# An antibody Fv against a Bacteroidales nucleotidyltransferase domain

The starting design was an antibody Fv seated on a largely helical face of its target, a polymerase beta nucleotidyltransferase domain-containing protein from Bacteroidales. All structures and outcomes here were computed, and none was tested experimentally.

Target sequence, possibly a single domain: MDKEQAIKLAQRYKAVVAERLPLKALYLYGSYSKGNHTEDSDIDIAVVVERMSDNYFEDTPLLWKLKRKVSNLIEPVLLTEDTNNPLYADILKTGILI

Starting design: VH: EVQLLESGGGLVQPGGSLRLSCAASGFTKIPPLDSWVRQAPGKGLEWVSAIYGITGLTYYADSVKGRFTISRDNSKNTLYLQMNSLRAEDTAVYYCAKVDNDAYFLAFWGQGTLVTVSS VL: DIVMTQSPDSLAVSLGERATINCKSSQSLDVYGDGEALLAWYQQKPGQPPKLLIYWVSDLYSGVPDRFSGSGSGTDFTLTISSLQAEDVAVYYCQQQLRGSITFGQGTKVEIK

The predicted pose of the binder on its target:
Amino acid sequence: MDKEQAIKLAQRYKAVVAERLPLKALYLYGSYSKGNHTEDSDIDIAVVVERMSDNYFEDTPLLWKLKRKVSNLIEPVLLTEDTNNPLYADILKTGILI
Amino acid sequence: EVQLLESGGGLVQPGGSLRLSCAASGFTKIPPLDSWVRQAPGKGLEWVSAIYGITGLTYYADSVKGRFTISRDNSKNTLYLQMNSLRAEDTAVYYCAKVDNDAYFLAFWGQGTLVTVSS
Amino acid sequence: DIVMTQSPDSLAVSLGERATINCKSSQSLDVYGDGEALLAWYQQKPGQPPKLLIYWVSDLYSGVPDRFSGSGSGTDFTLTISSLQAEDVAVYYCQQQLRGSITFGQGTKVEIK
Repeated sequence: MDKEQAIKLAQRYKAVVAERLPLKALYLYGSYSKGNHTEDSDIDIAVVVERMSDNYFEDTPLLWKLKRKVSNLIEPVLLTEDTNNPLYADILKTGILI
Repeated sequence: EVQLLESGGGLVQPGGSLRLSCAASGFTKIPPLDSWVRQAPGKGLEWVSAIYGITGLTYYADSVKGRFTISRDNSKNTLYLQMNSLRAEDTAVYYCAKVDNDAYFLAFWGQGTLVTVSS
Repeated sequence: DIVMTQSPDSLAVSLGERATINCKSSQSLDVYGDGEALLAWYQQKPGQPPKLLIYWVSDLYSGVPDRFSGSGSGTDFTLTISSLQAEDVAVYYCQQQLRGSITFGQGTKVEIK
């Protein structure tokens, strides 16, 4: 799967997630954003919310439930905007805003 | 084929410490959640701790908070449980269990390692 | 913590007959509003680790015979074995994973009558 196809899947996932969560931003990151992906690479998606709700533990499994409507290659992670978090900081540098 | 192998169990005195390991193989993706589940002899299943595979967030049962620490080394594909201040009620078989990405429930289980806390 | 209470504690069923195990949660598990909940069923045979049977209330895990089914909503959930086989003799556990904790029911032992 090429990068443009991964972006299209990320856009579909964003639409599905936005119906269920107070989504602030969604990024494609990992190998597809850095250009070193293979045909079997996972589609790493950061789902950014303003703050973790009291329902964080419900929201994380919901993301995994929802990816099945789009692609089994999607691997979501639920994040807030915390620049001290090394994963979020990397996403700001190399991720693709969807 | 996914395989999980626990190690590090044994006999320890109350107040002592042990570190359990769970070596994983056959996974093509990082499981979204790893867990330790224990079973005292002749008793039911009791969840101990979990760690999220990507974020590293950790959660503990009330019975072990402050005494046990779950951790994970992704470069070695190994899950750990550091157990401190052990008590007799911690005596159990400890299972490593991992979530299947598609089911999002604990689908992969090791054979367990026995921890006995006794004077 | 959400307490999971199973009934009965043990059950004796003739081969080929239906076995029914109930699980009740201390809080509603209906958080998604679509009939799905973070509720699973496990089978455990002596000397073996637990084996996932049912997830998301009613979804059959890969390799599990279709004589197993799950149902329920809210606080009340059921595992059904439509025609008990000899290999189904085991202890069965329900399990929830809402709010970052995982709790199991106390188990139900199923035996051949």

Numbering runs sequentially along each chain, and residues labelled heavy or light belong to the antibody.

Heavy CDR-H2 lay against target Tyr56, Phe57 and Thr60, while CDR-H3 covered target Pro61 and Trp64. The light chain surrounded target Glu58 and reached target Lys65 with two acidic side chains. At the other edge, heavy Lys29 paired with target Asp42.

Each trial edited the parent sequence, meaning the best design so far, and was compared with it.

## The aromatic patch and the light-chain rim

Trial 1 combined heavy Tyr52→Phe, heavy Tyr104→Phe and light Asp34→Asn, and was predicted to stabilize the complex. Heavy Phe52 kept the packing against target Tyr56, Phe57 and Thr60, while heavy Phe104 added target Thr60 to Pro61 and Trp64. Light Asn34 gave up the salt bridge to target Lys65, but light Glu36 gained one to target Arg20. Removing hydroxyls may have suited these largely nonpolar surfaces, although no edit was isolated. All three were carried forward.

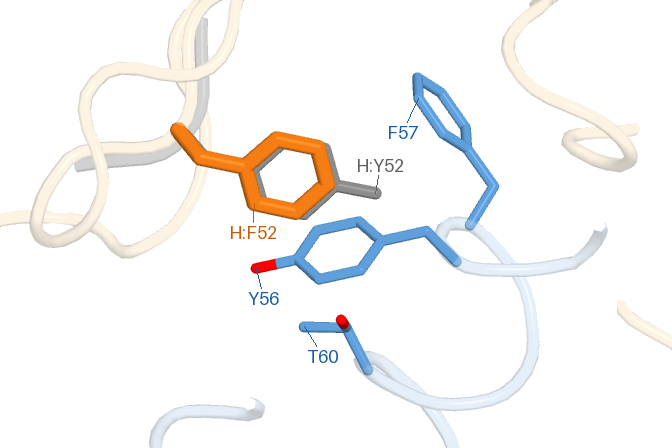
Heavy Tyr52→Phe beside target Tyr56, Phe57 and Thr60, with the old side chain gray, the new one orange and the target's residues blue. In every panel, a dashed line is a polar contact in that particular model; some don't hold up in repeat predictions, and the text doesn't count them.

Trial 2, heavy Leu57→Ile with light Leu98→Ile, brought a predicted gain. Heavy Ile57 rested on target Tyr56 as leucine had. Light Ile98 loosened its contact with target Glu58, and neighbouring light Gln97 settled against target Phe57. Isoleucine branches closer to the backbone, which may have adjusted the fit of either loop. Both edits entered the parent sequence.

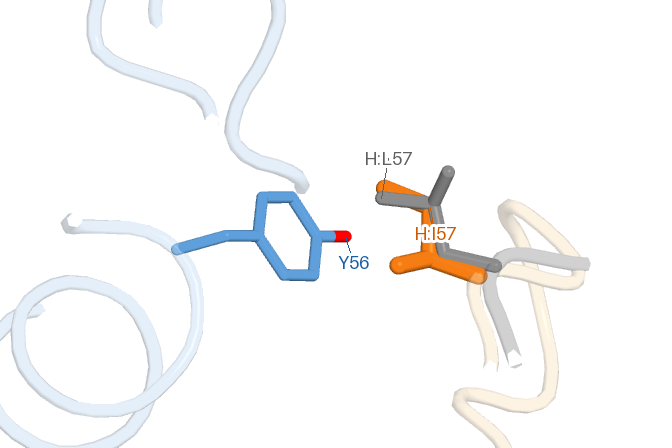
Heavy Leu57→Ile beside target Tyr56.

In trial 3, heavy Ile57→Lys and light Tyr32→Arg left predicted affinity about level. Heavy Lys57 still lay on target Tyr56, presumably through its hydrocarbon stem. Light Arg32 traded hydrogen bonds to target Glu58 and Asp59, and packing on Leu62, for a salt bridge to Asp59 and contact with Leu21 and Pro22. Neither edit was kept.

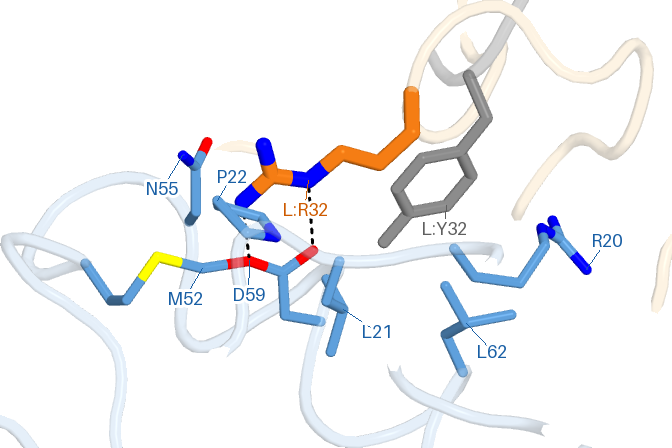
Light Tyr32→Arg among target Leu21, Pro22, Asp59 and Leu62.

Heavy Phe52→Tyr, heavy Asn101→Pro and light Glu36→Gln came out behind in the prediction in trial 4. Both heavy positions retained their partners, including target Trp64 for Pro101. Neutral light Gln36 still touched target Lys65 but could not form the salt bridges to it and Arg20. Lost charge pairing was a plausible cause, though the restored hydroxyl or rigid proline could have contributed.

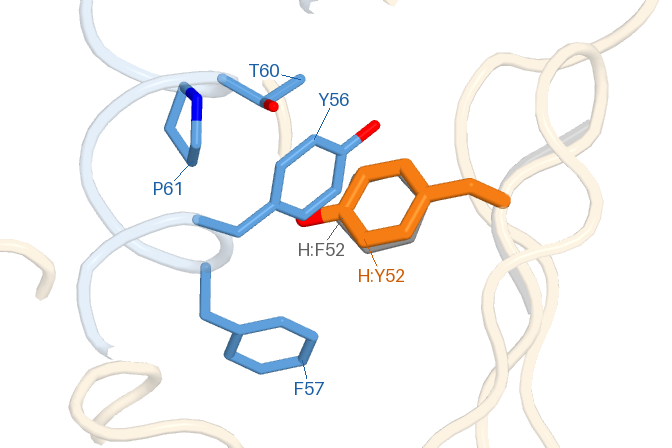
Heavy Phe52→Tyr beside target Tyr56, Phe57, Thr60 and Pro61.

Trial 5 paired light Glu36→Asp with light Gly100→Asn and was predicted to destabilize the complex. The shorter acid kept both salt bridges. Where glycine had only grazed target Phe57, light Asn100 hydrogen-bonded to the backbone of target Asp54, Tyr56 and Phe57, while light Gln97 left that ring. The contacts did not readily explain the loss, and the parent sequence stood.

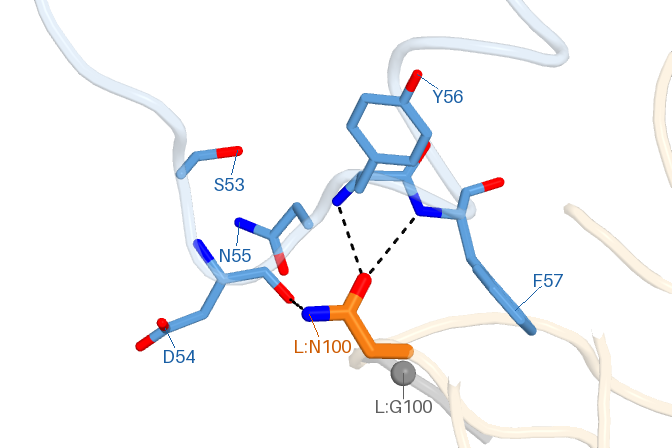
Light Gly100→Asn beside target Asp54, Tyr56 and Phe57.

## CDR-H3 and the surrounding loops

For trial 6, heavy Phe104→Leu with light Ile102→Thr, the predicted loss was large. Heavy Leu104 still covered target Thr60, Pro61 and Trp64, but light Thr102 scarcely reached target Phe57, which isoleucine had packed against. Heavy Asp102 also lost its salt bridge to target Lys67. A smaller, polar neighbour probably suited the Phe57 ring poorly, though the edits were not separated.

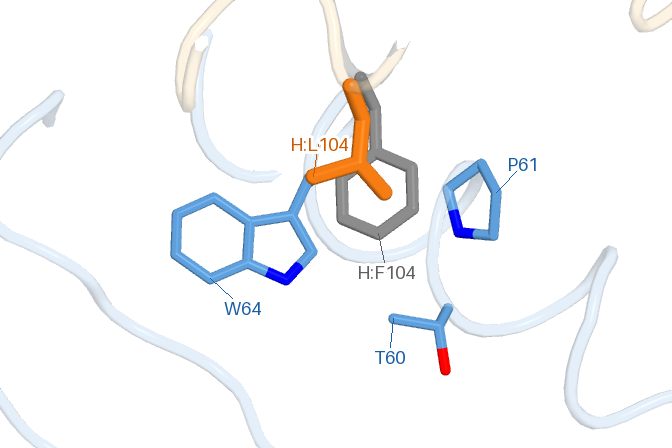
Heavy Phe104→Leu beside target Thr60, Pro61 and Trp64.

Trial 7 introduced heavy Phe52→Met and heavy Phe104→Trp, and predicted affinity fell. Heavy Trp104 kept the same partners as phenylalanine. Heavy Met52 lost target Tyr56 and Phe57 and only brushed Thr60, and heavy Ile57 also came away from Tyr56. This suggested that a flexible chain was a poor substitute for a flat ring against the target's aromatics.

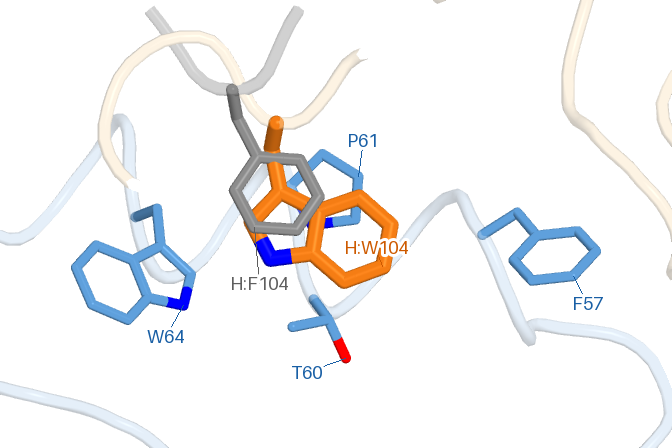
Heavy Phe104→Trp beside target Phe57, Thr60, Pro61 and Trp64.

Light Tyr32→Trp, alone in trial 8, was predicted to be tolerated, without a gain. The indole preserved packing on target Leu62 and a hydrogen bond to Asp59, and it leaned on Glu58 instead of bonding to its backbone. Either ring apparently served, and tyrosine stayed.

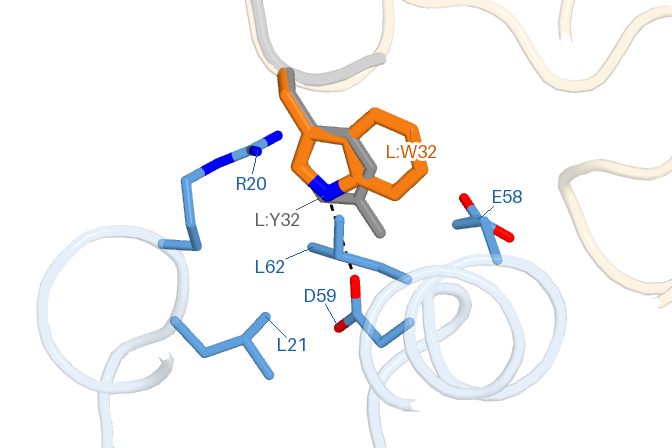
Light Tyr32→Trp among target Glu58, Asp59 and Leu62.

Trial 9 combined heavy Asn101→Gly, heavy Phe104→Leu and light Gly100→Asn, giving a predicted loss. Heavy Gly101 had no side chain to lay on target Trp64, while heavy Leu104 kept its predecessor's contacts. Light Asn100 again bonded to target backbone, here at Ser53 and Tyr56, and light Gln97 again left target Phe57. Reduced packing on either aromatic residue may have outweighed the new bonds.

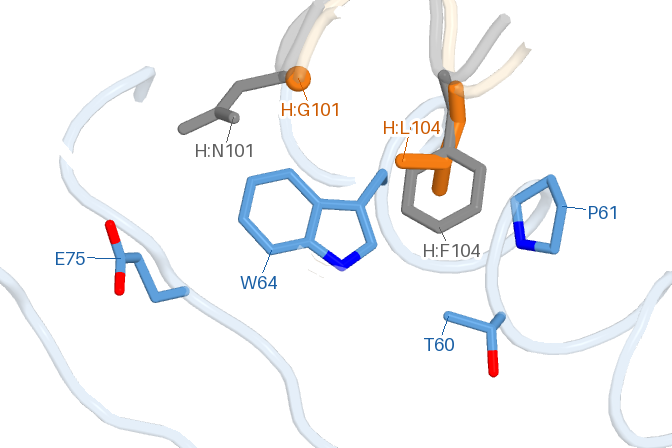
Heavy Phe104→Leu and heavy Asn101→Gly near target Thr60, Pro61, Trp64 and Glu75.

In trial 10, heavy Asp102→Tyr and light Glu36→Tyr were predicted to be damaging. Heavy Tyr102 exchanged the salt bridge to target Lys67 for packing and a backbone hydrogen bond with Arg68. Light Tyr36 lay against target Arg20, Leu62 and Lys65 and hydrogen-bonded to Arg20, but the position's salt bridges were gone. Added bulk apparently did not make up for the missing charges.

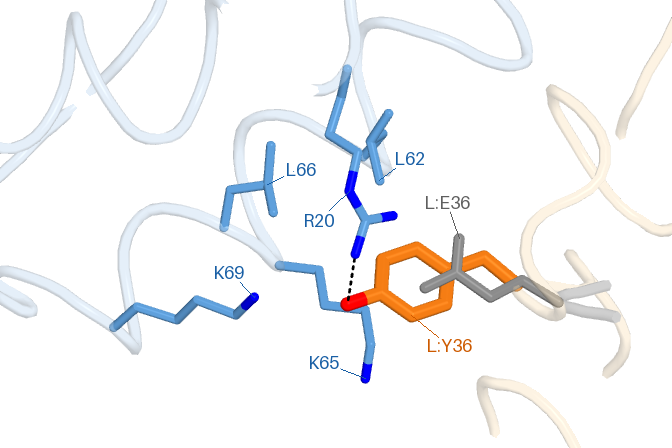
Light Glu36→Tyr among target Arg20, Leu62 and Lys65.

Trial 11 made the single edit heavy Phe104→Asn, which was predicted to be advantageous. The small amide stayed on target Pro61 and Trp64 but released Thr60. Heavy Leu33 and framework residue heavy Trp47 now packed against target Phe57, and heavy Lys29 gained a salt bridge to target Glu75. Meanwhile, heavy Asp102 lost its pairing with target Lys67, and heavy Thr55 its hydrogen bond to target Tyr56. Less bulk may have let the heavy chain settle around Phe57. Heavy Asn104 joined the parent sequence.

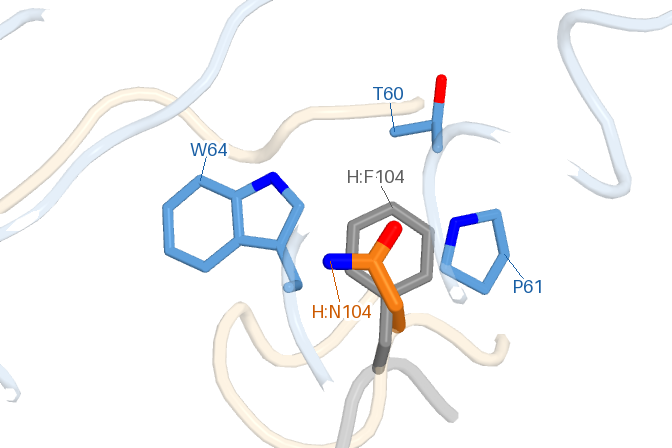
Heavy Phe104→Asn beside target Thr60, Pro61 and Trp64.

## The charged edges and the helical face

With heavy Gly53→Arg and light Glu36→Asp in trial 12, predicted affinity fell sharply. Heavy position 53 made no stable target contact before or after. Light Asp36 kept the salt bridge to target Arg20 but merely touched Lys65. Shorter reach may have mattered, as might replacing a flexible glycine beside heavy Phe52, but the contacts did not explain so large a drop.

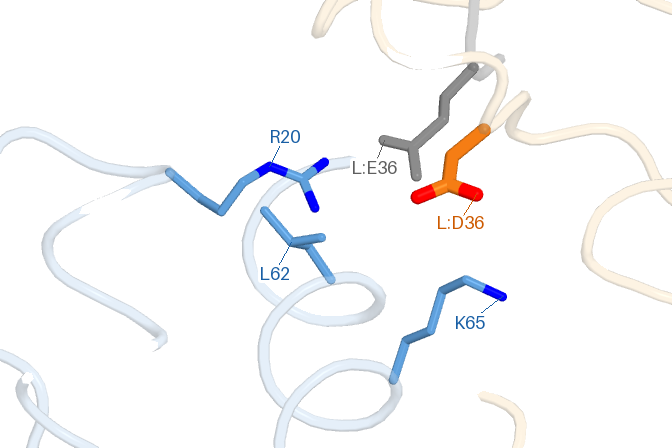
Light Glu36→Asp near target Arg20, Leu62 and Lys65.

Trial 13, light Arg99→Tyr, was neutral in the prediction. The hydrogen bond to target Glu58 came from the light-chain backbone and so survived, while the ring added packing on that residue. The positive charge seemed dispensable here, but the edit was not adopted.

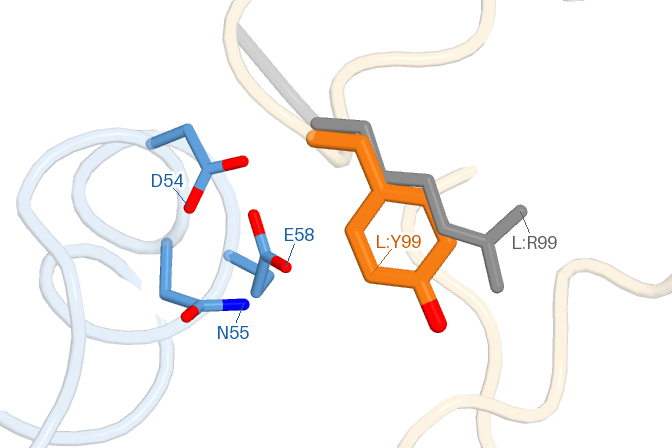
Light Arg99→Tyr near target Asp54, Asn55 and Glu58.

Trial 14 joined heavy Gly53→Arg, heavy Asn104→Phe and light Glu36→Asp, and came out behind in the prediction. Heavy Arg53 now formed a salt bridge with target Glu75, but heavy Lys29 lost its own. Heavy Phe104 regained target Thr60 as heavy Leu33 left target Phe57, and light Asp36 paired only with target Arg20. The new salt bridge thus looked more like an exchange than an addition.

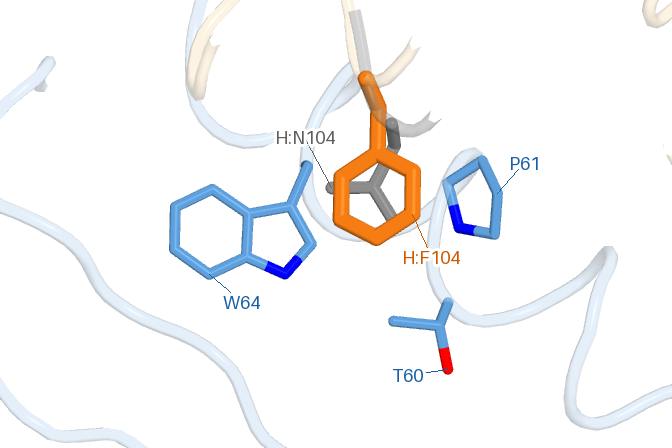
Heavy Asn104→Phe beside target Thr60, Pro61 and Trp64.

Heavy Asn104→Phe with light Arg99→Tyr was predicted to destabilize the complex in trial 15. Light Tyr99 behaved as before at target Glu58. Heavy Phe104 again reached target Thr60, while heavy Leu33 and Trp47 both withdrew from target Phe57. Since the tyrosine had been neutral alone, the phenylalanine was the likely cause.

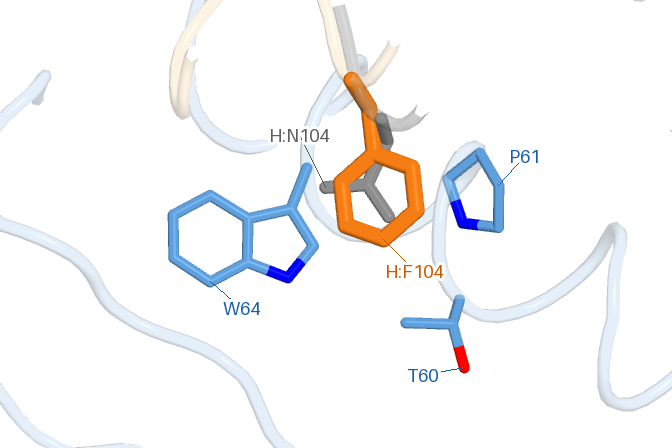
Heavy Asn104→Phe with target Thr60, Pro61 and Trp64.

Trial 16 combined heavy Gly53→Arg, light Glu36→Asp and light Arg99→Tyr, with a large predicted loss. Heavy Arg53 found no lasting partner, light Asp36 lost target Lys65, and light Tyr99 kept the backbone bond to target Glu58. Heavy Pro32 came off target Trp64, and heavy Trp47 off target Phe57. The resemblance to trial 12 implicated the two edits they shared.

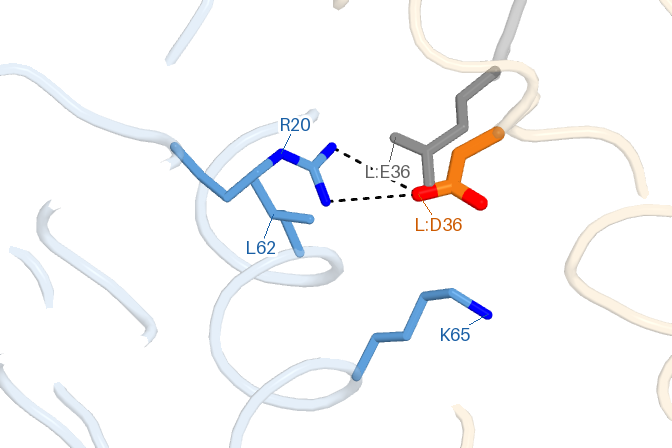
Light Glu36→Asp with target Arg20, Leu62 and Lys65.

Heavy Asp34→Glu, in trial 17, left predicted affinity essentially unchanged. Neither acid made sustained contact with the target. The salt bridge between heavy Asp102 and target Lys67 returned without evident benefit, and the parent sequence stayed.

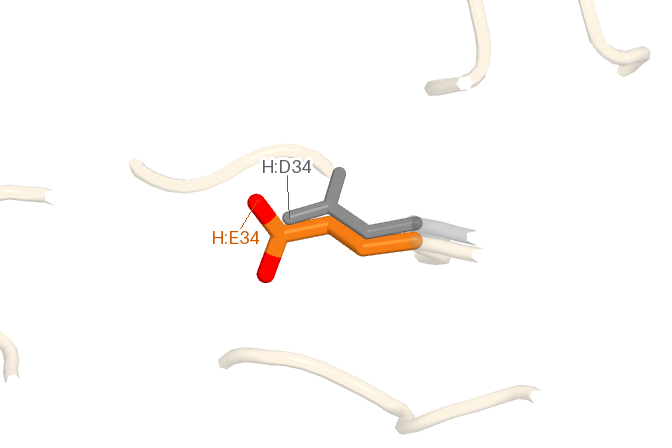
Heavy Asp34→Glu, with no target residue close enough to be drawn.

In trial 18, heavy Asn104→Phe and light Glu36→Asp lowered predicted affinity. Phenylalanine again added target Thr60 while heavy Leu33 lost target Phe57, and light Asp36 bridged to target Arg20 without Lys65. Undoing the edit from trial 11 could have sufficed, so the shorter acid's share remained uncertain.

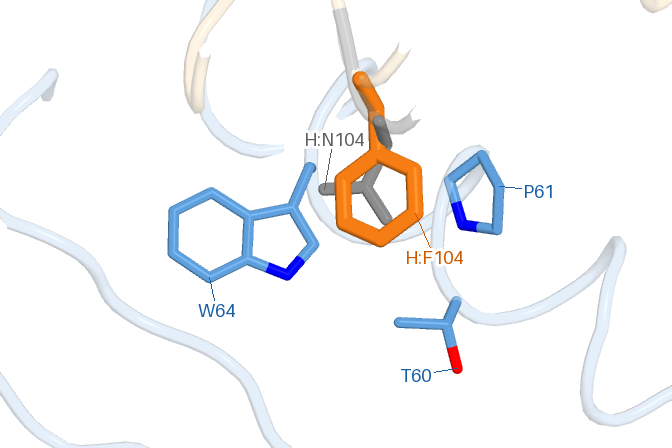
Heavy Asn104→Phe near target Thr60, Pro61 and Trp64.

## The whole interface

The best design came from trial 11. It carried heavy Tyr52→Phe, Leu57→Ile and Tyr104→Asn, with light Asp34→Asn and Leu98→Ile. It came out far ahead of the start in the prediction, with a confidently modelled interface.

Final design: VH: EVQLLESGGGLVQPGGSLRLSCAASGFTKIPPLDSWVRQAPGKGLEWVSAIFGITGITYYADSVKGRFTISRDNSKNTLYLQMNSLRAEDTAVYYCAKVDNDANFLAFWGQGTLVTVSS VL: DIVMTQSPDSLAVSLGERATINCKSSQSLDVYGNGEALLAWYQQKPGQPPKLLIYWVSDLYSGVPDRFSGSGSGTDFTLTISSLQAEDVAVYYCQQQIRGSITFGQGTKVEIK

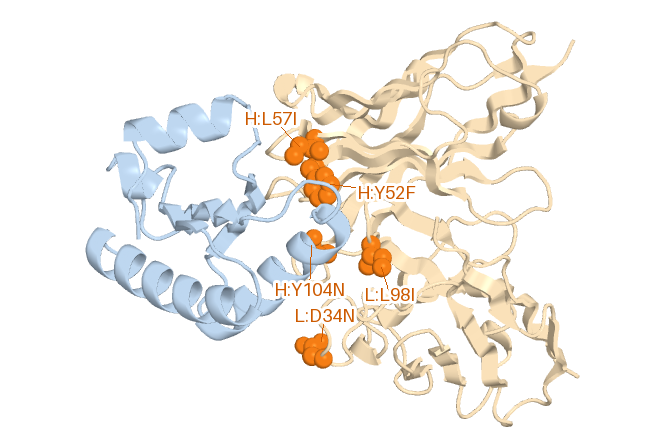
The final complex, with the target pale blue, the binder pale orange and the side chains that differ from the start as orange spheres.

The predictions favored enclosing target Phe57 with mostly nonpolar and aromatic side chains: heavy Leu33, Trp47, Ala50, Phe52 and Tyr59, with light Gln97 and Ile102. Against target Pro61 and Trp64, they preferred a small asparagine to phenylalanine at heavy 104, the clearest single-edit result. They also favored designs retaining heavy Asn101 on target Trp64 and light Glu36, whose length and charge could span target Arg20 and Lys65. Light 32 accepted either tyrosine or tryptophan, and light 99 either arginine or tyrosine.

The changes to avoid, although tested only in combinations, were losing the ring at heavy 52, putting threonine at light 102, shortening or neutralizing light Glu36, and replacing glycine with arginine at heavy 53 or asparagine at light 100. Overall, the predictions favored close packing around target Phe57 over extra hydrogen bonds or salt bridges at the edges.